Binding an HMA domain with a minibinder

The starting design is a helical minibinder of 89 residues, set against a bacterial HMA domain-containing protein.

Target sequence: MKATLQIANQNFKGSQEVINRCLNRIMEVRVLEINLKEQIIAVDYAKPSVYERIKNELNSLGLAVGELEPLK

Starting design: PRRKIERIIKDIEKLIVKVGGDPHLEYAAEFLILLLADEEADRSDAKGAVDMARKILMNLKPKYKNDQSVLDDINSLIDRLENVLRELN

Modelled complex:
């Protein structure tokens, strides 16, 4: 299953390493892309419950998470 | 603000030991460590990293709602990060 998540405005390059490390602690997740300029994280995940965990972890980092929505 | 950030990192590391490990405290420290290691980081990068560490600590407070000693440490770190943000403005 694939999803593209919109995240809060963040321009620090080090964020990519932290986000990647955080998500790779979740079983059955593959990080496809982290693009801080476009404010996008693309993931491949096994099932809907894993997707909810992805959102919860990103929210704990202070990243507001919108799905498939290129919001201002 | 480098010295202030270095001391904040050390104090987060002490808090990690105090609570017996916490991955979100580690993430907060890691944002600041990566900032200090990035020779190309500018003022906007520094604001982003410090603000992320601050947000992580804010979101962590409910986990320790019953431990006032830890909450006091978290609040102190948040205040110090906010001071750094003001210096970067």
């Amino acid at each position: 299953m694939k999803a593209t998540l919109q995240i809060a405005n963040q321009n620090f390059k080090g964020s990519q390493e932290v986000i990647n490390r955080c998500l790779n602690r979740i079983m059955e997740v593959r990080v496809l892309e982290i693009n801080l300029k476009e404010q996008i994280i693309a993931v491949d995940y096994a099932k809907p419950s894993v997707y909810e965990r992805i959102k919860n972890e990103l929210n704990s980092l202070g990243l507001a998470v919108g799905e498939l929505e290129p919001l201002k | 603000p480098r010295r202030k950030i270095e001391r904040i990192i050390k104090d987060i590391e002490k808090l990690i030991v105090k609570v017996g490990g916490d991955p979100h405290l580690e993430y907060a420290a890691e944002f600041l460590i990566l900032l200090l290691a990035d020779e190309e980081a500018d003022r906007s990068d520094a604001k982003g990293a410090v603000d992320m560490a601050r947000k992580i600590l804010m979101n962590l407070k409910p986990k320790y709602k019953n431990d006032q000693s830890v909450l006091d440490d978290i609040n102190s770190l948040i205040d110090r990060l906010e001071n750094v943000l003001r210096e970067l403005n």

The binder presents its second and third helices to a largely helical face of the target. From helix 2, Y27, F31 and L34 cover a patch that includes target F12, V18, C22 and L61, while E30 forms a salt bridge with target R21. From helix 3, A49 rests on target F12, and M52 and I56 meet target L61. All structures and binding outcomes here are computed estimates, and none has been measured.

Each round makes one or more replacements in the working design, the best binder so far. Residues belong to the binder unless marked as the target's.

1. Suppose someone swaps in E30D. Would that be an upgrade for binding? Prediction: Yes, an upgrade. On helix 2, E30 lies against target V18 and R21, and the shorter aspartate gives up that packing while keeping the salt bridge to target R21. Elsewhere, H24 gains a hydrogen bond to target E57, N59 gains one to the backbone of target S60, and Y27 settles against target R25, though G48 loses its backbone hydrogen bond to target Q10. The shorter acid may let the helices seat better. E30D is carried forward.

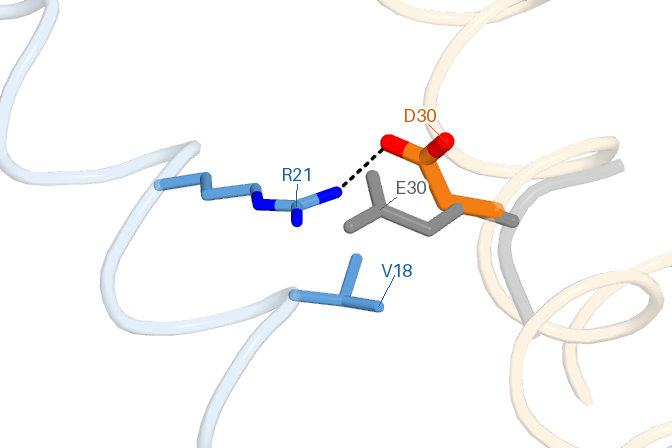
E30D beside target V18 and R21, with the old side chain in gray, the new one in orange and target residues in blue. Throughout, dashed lines are the polar contacts of just the one model drawn; a bond that most other predictions lack is treated as absent in the text.

2. Briefly: F31W and binding? Prediction: Impairs it severely. F31, on helix 2, sits against target F12, S15 and V18. With tryptophan there, the binder has no reliable placement on the target, so new contacts cannot be described. The larger ring probably needs more room than this spot offers.

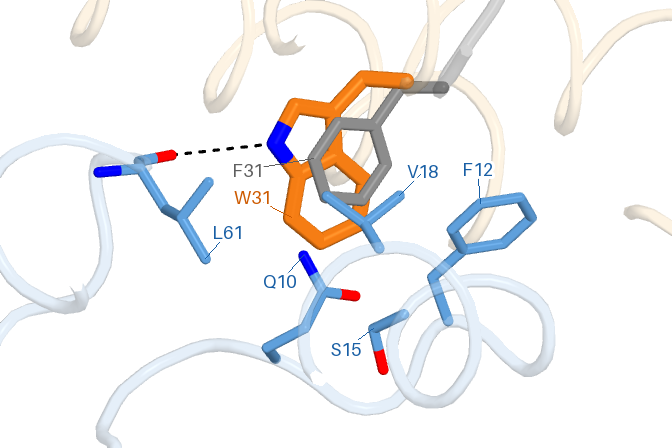
F31W among target Q10, F12, S15, V18 and L61.

3. Gain, loss or no change from D30N? Prediction: A large loss. D30 pairs with the positive charge of target R21, whereas the asparagine variant yields no convincing complex. Asparagine is nearly the same size but neutral, which suggests that position 30 depends on its negative charge. The working design keeps D30.

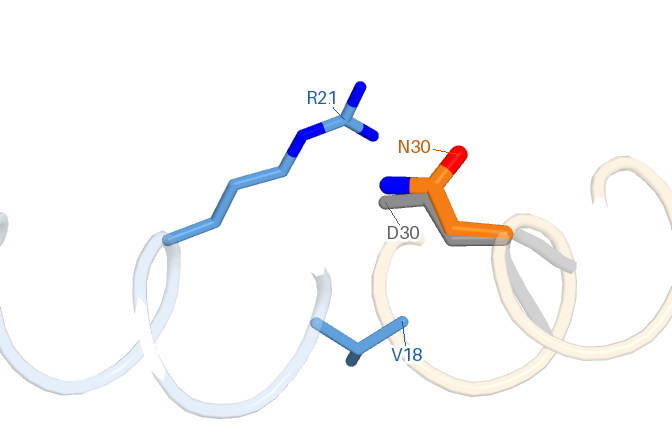
D30N laid onto the earlier design's pose, near target V18 and R21.

4. Is L34F+D38L harmful or helpful to the complex with the target? Prediction: Harmful. On helix 2, L34 contacts target F12, G14 and E17, while phenylalanine meets target E17 and V18. In the following loop, D38 only grazes target F12 and K13, and leucine leans on target F12. N59 also loses its hydrogen bond to the backbone of target S60. The added hydrophobic bulk may shift the fit, but neither replacement can be blamed alone. Both are dropped.

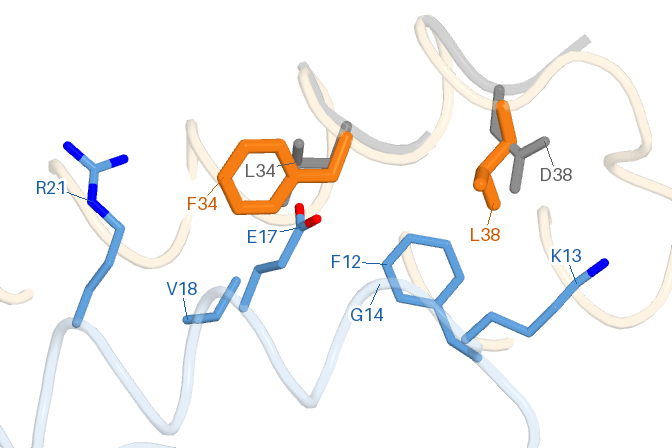
L34F+D38L with target F12, K13, G14, E17, V18 and R21.

5. How would you rate L34W+I56D as a modification to binding? Prediction: Very harmful, most likely. L34 lies along target F12, G14 and E17, and I56, on helix 3, touches target L61. The variant cannot be positioned with any certainty. Tryptophan may crowd the first site, aspartate may put an unpaired charge against a hydrophobic surface at the second, or both may contribute.

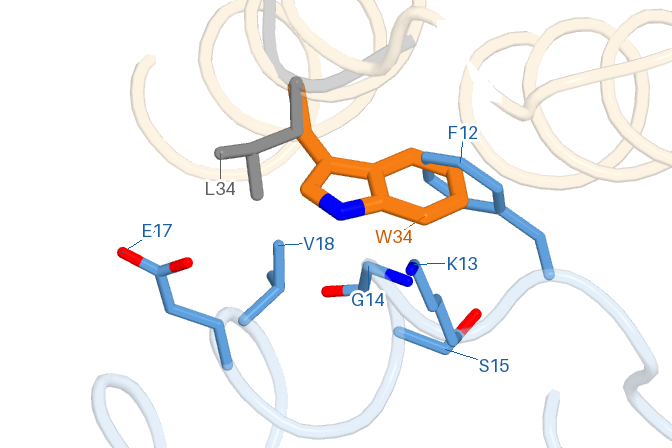
L34W superimposed on the earlier design's pose, with target residues including F12, G14 and E17.

6. Suppose P23D+F31A goes in. Would that be an upgrade for binding? Prediction: Yes, a large upgrade. Near the start of helix 2, P23 rests against target R25, and aspartate keeps that contact while adding a salt bridge. A31 only brushes target F12 and V18, where F31 fits against both and against target S15. Elsewhere, D45 gains a salt bridge to target K13 and a hydrogen bond to its backbone, and M52 reaches target F12. Meanwhile Y27 leaves target V18, and L34 leaves target F12 and G14. The new charge pair may help, and a smaller residue 31 may let helix 3 settle in, but the credit cannot be divided. Both replacements join the working design.

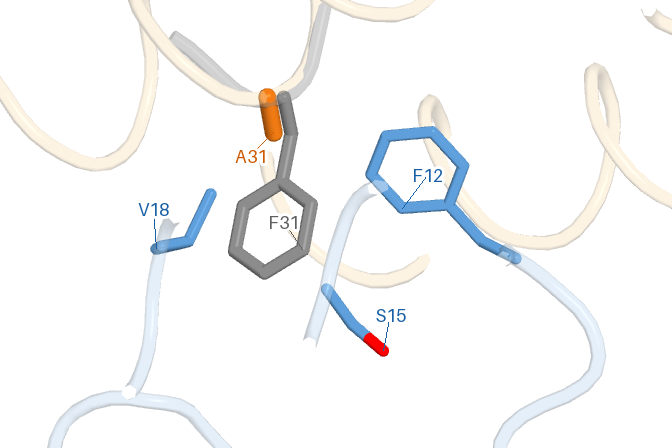
F31A beside target F12, S15 and V18.

7. In brief, what does V84I do to binding? Prediction: No appreciable effect. Position 84 is on helix 4, and neither valine nor the slightly larger isoleucine makes lasting contact with the target. A conservative change away from the interface probably leaves the fit undisturbed. V84 stays.

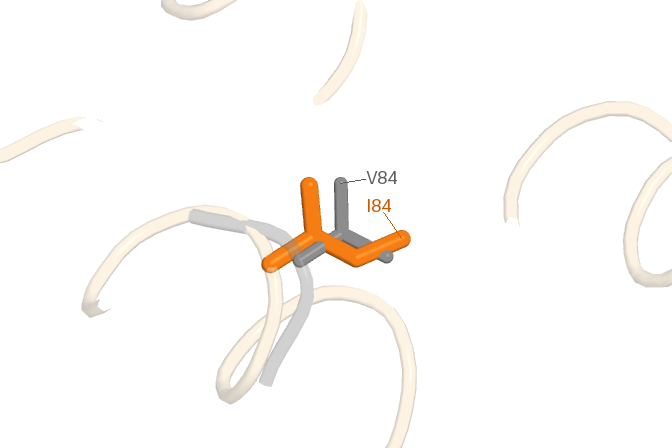
V84I, with no target residue close enough to be drawn.

8. Gain, loss or no change from K10E? Prediction: Essentially no change. This replacement reverses a charge on helix 1, but neither side chain engages the target. An extra acid seems to offer little without a target partner within reach, and it is not adopted.

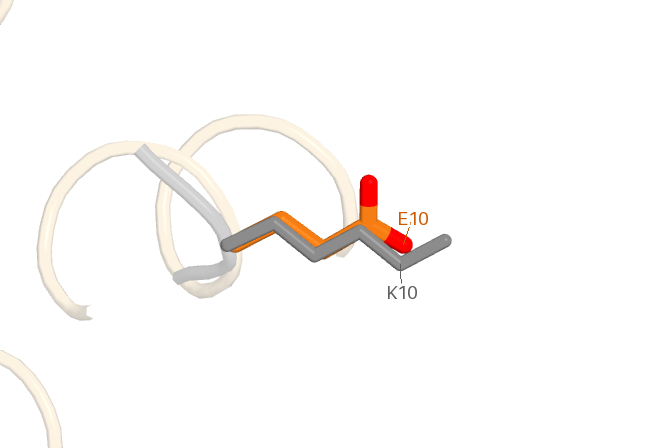
K10E, with no target residue near enough to appear.

9. Is K55N harmful or helpful to the complex? Prediction: Neither; roughly neutral. On helix 3, K55 lies against target G62, a loop residue, and asparagine does the same. That contact apparently needs neither lysine's length nor its charge. The working design retains K55.

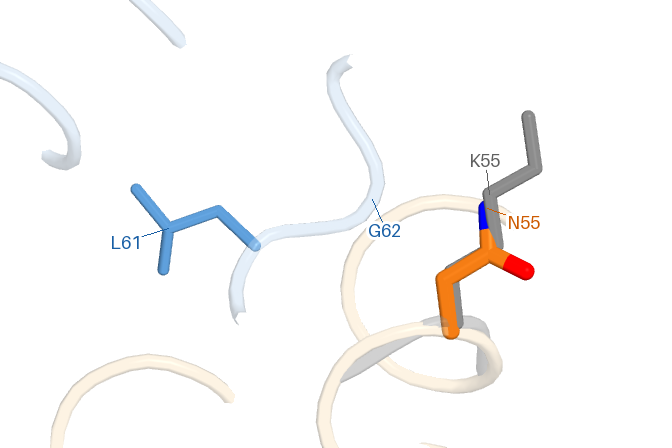
K55N next to target L61 and G62.

10. How does Y27A+M52K rate as a modification to binding? Prediction: Strongly harmful, most likely. Y27 on helix 2 covers target C22, R25 and L61, while M52 on helix 3 nestles among target F12, S15, V18 and L61. No dependable bound arrangement emerges for the variant. Alanine removes a broad ring and lysine brings charge into a mostly nonpolar patch, so either could account for the damage.

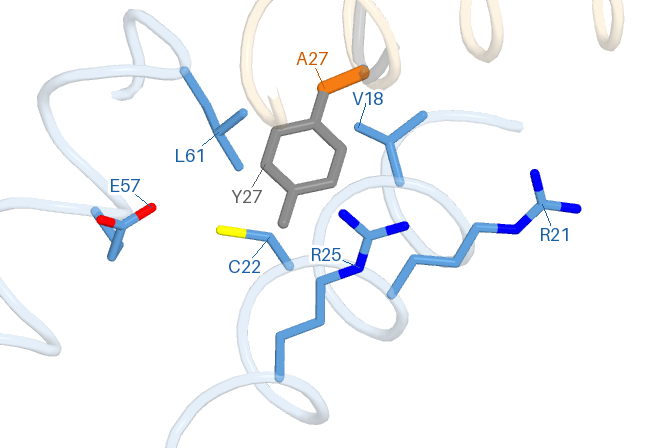
Y27A overlaid on the earlier design's pose, with target residues including C22, R25 and L61.

11. Suppose someone swaps in I56A. Is that an upgrade for binding? Prediction: No, a steep downgrade. I56 presses against target L61, and with alanine in its place the binder's position becomes uncertain. Because this replacement comes alone and adds no charge, it points to a need for hydrophobic bulk here, whether to cover target L61 or to support the binder's own helices.

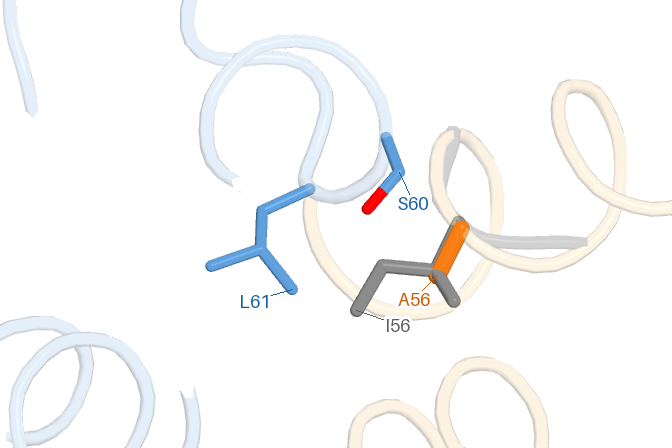
I56A placed on the earlier design's pose, beside target S60 and L61.

12. Briefly: S44D+I56V and binding? Prediction: Impairs it. On helix 3, S44 has only a glancing contact with target N11, and aspartate has no stable target partner. Valine still reaches target L61. Y27 regains target V18 and L34 regains target G14, but M52 leaves target F12 and D45 loses its hydrogen bond to the backbone of target K13. A cost from shrinking residue 56 would agree with round 11, although S44D may share the blame. Neither is kept.

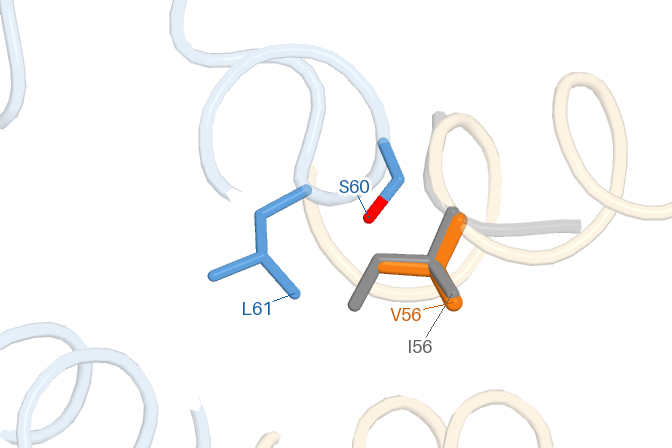
I56V with target S60 and L61.

13. Gain, loss or no change from A49V? Prediction: A heavy loss. On helix 3, A49 sits against target F12, whereas valine merely skims target S15. D38 and D45 both lose their salt bridges to target K13, and D45 loses its hydrogen bond to that residue's backbone, although Y27 picks up target V18. The branched side chain plausibly wedges the binder away from target F12 and K13.

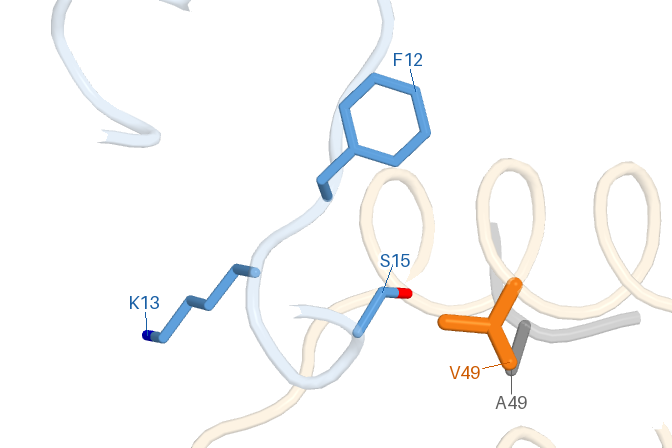
A49V near target F12, K13 and S15.

14. Is H24S harmful or helpful to the complex with the target? Prediction: Very harmful. From helix 2, H24 hydrogen-bonds to target E57 and S60. Serine holds on to neither, presumably because it is too short. The losses spread further, as D45 lets go of target K13 and N59 no longer rests on target S60. Histidine may therefore help to orient the whole binder.

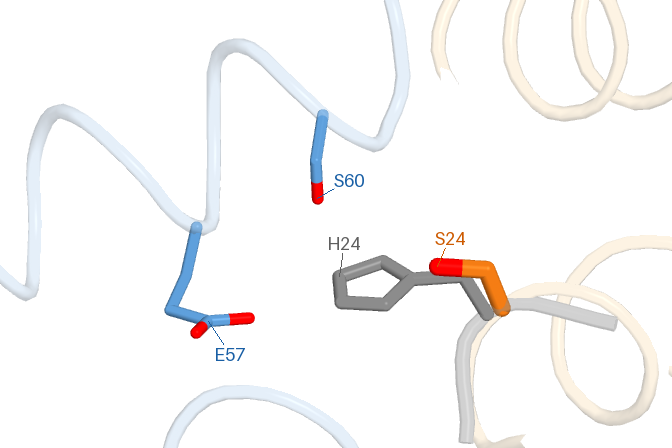
H24S with target E57 and S60.

15. How would you rate Y27D+N83S for binding? Prediction: Highly harmful, most likely. Y27 spans target C22, R25 and L61, while aspartate still touches target L61 and forms a salt bridge with target R25. However, E26 loses its own bridge to that arginine, and hydrogen bonds disappear from H24 to target E57 and from D45 to the backbone of target K13. Position 83, on helix 4, has no persistent target contact in either form, so Y27D is the likelier cause. A new charge pair seems a poor trade for the ring.

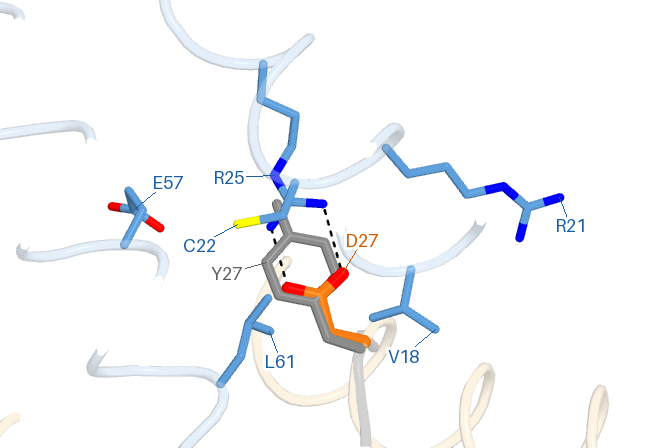
Y27D among target V18, R21, C22, R25, E57 and L61.

16. Suppose Y27F+K55M goes in. Would that be an upgrade for binding? Prediction: No, more of a wash. Phenylalanine preserves tyrosine's contacts with target C22, R25 and L61 and adds target R21. Methionine lies on target G62 just as lysine does. Read alongside rounds 10 and 15, this suggests that the ring at position 27 matters more than its hydroxyl. The working design is unchanged.

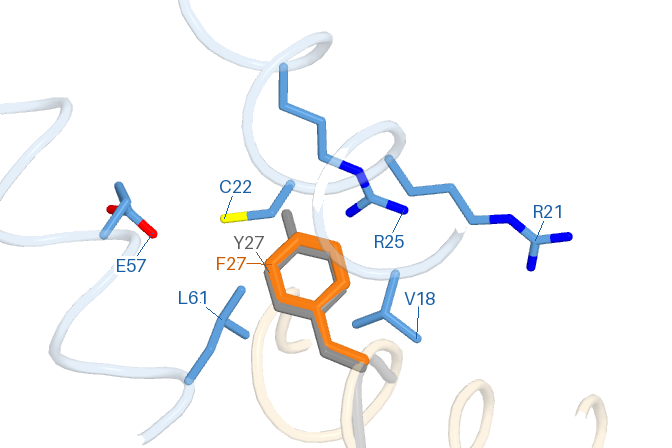
Y27F among target V18, R21, C22, R25, E57 and L61.

17. In brief, what does D38K do to binding? Prediction: Impairs it greatly. In the working design, the loop residue D38 forms a salt bridge with target K13, and the lysine variant gives no trustworthy bound structure. Repulsion between the two lysines is a reasonable explanation. D38 stays.

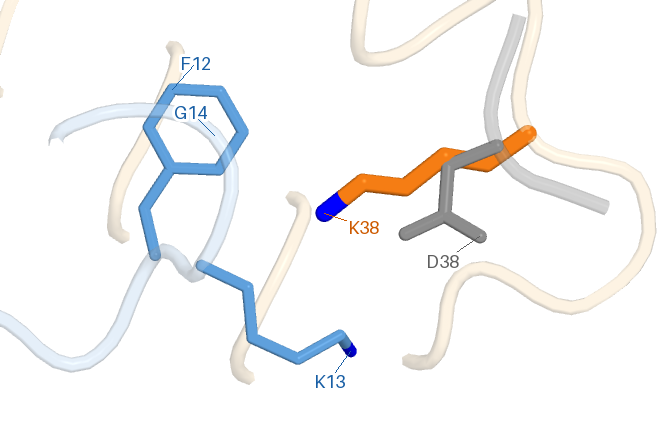
D38K laid onto the earlier design's pose, near target F12, K13 and G14.

The best design overall is the one from round 6, which carries P23D+E30D+F31A. It is predicted to bind far better than the starting design, and its interface is modelled with confidence.

Final design: PRRKIERIIKDIEKLIVKVGGDDHLEYAADALILLLADEEADRSDAKGAVDMARKILMNLKPKYKNDQSVLDDINSLIDRLENVLRELN

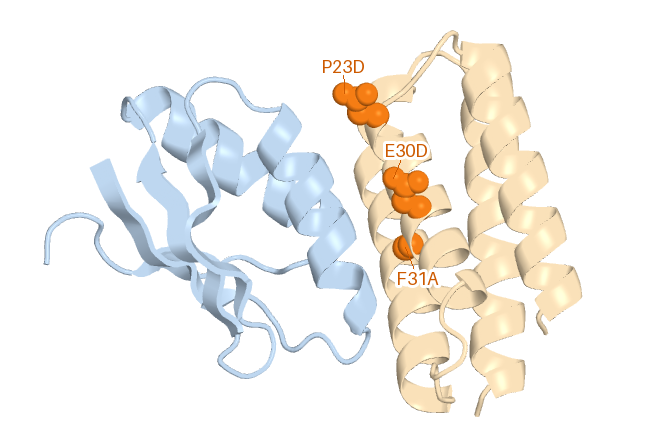
The whole final complex, with the target in pale blue, the binder in pale orange and the side chains of P23D, E30D and F31A as orange spheres.

For this target, the predictions favor acids placed opposite its positive charges: D23 and E26 at target R25, D30 at target R21, and D38 and D45 at target K13. At position 30, aspartate is preferred to both glutamate and asparagine. They also favor H24, which reaches target E57 and S60 with hydrogen bonds.

For the target's nonpolar patch, the predictions favor an aromatic ring at position 27 and isoleucine at 56 against target L61, with M52 spanning target F12 to L61, though position 52 is never varied alone. Near target F12 they favor small side chains: alanine at 49 and, at least in combination with D23, at 31. Position 55 tolerates varied side chains, and the replacements at 10 and 84 make little computed difference. The predictions argue against enlarging residues 31 and 49, and possibly 34, against shrinking 24 or 56, against removing the ring at 27, and against neutralizing D30 or reversing the charge of D38.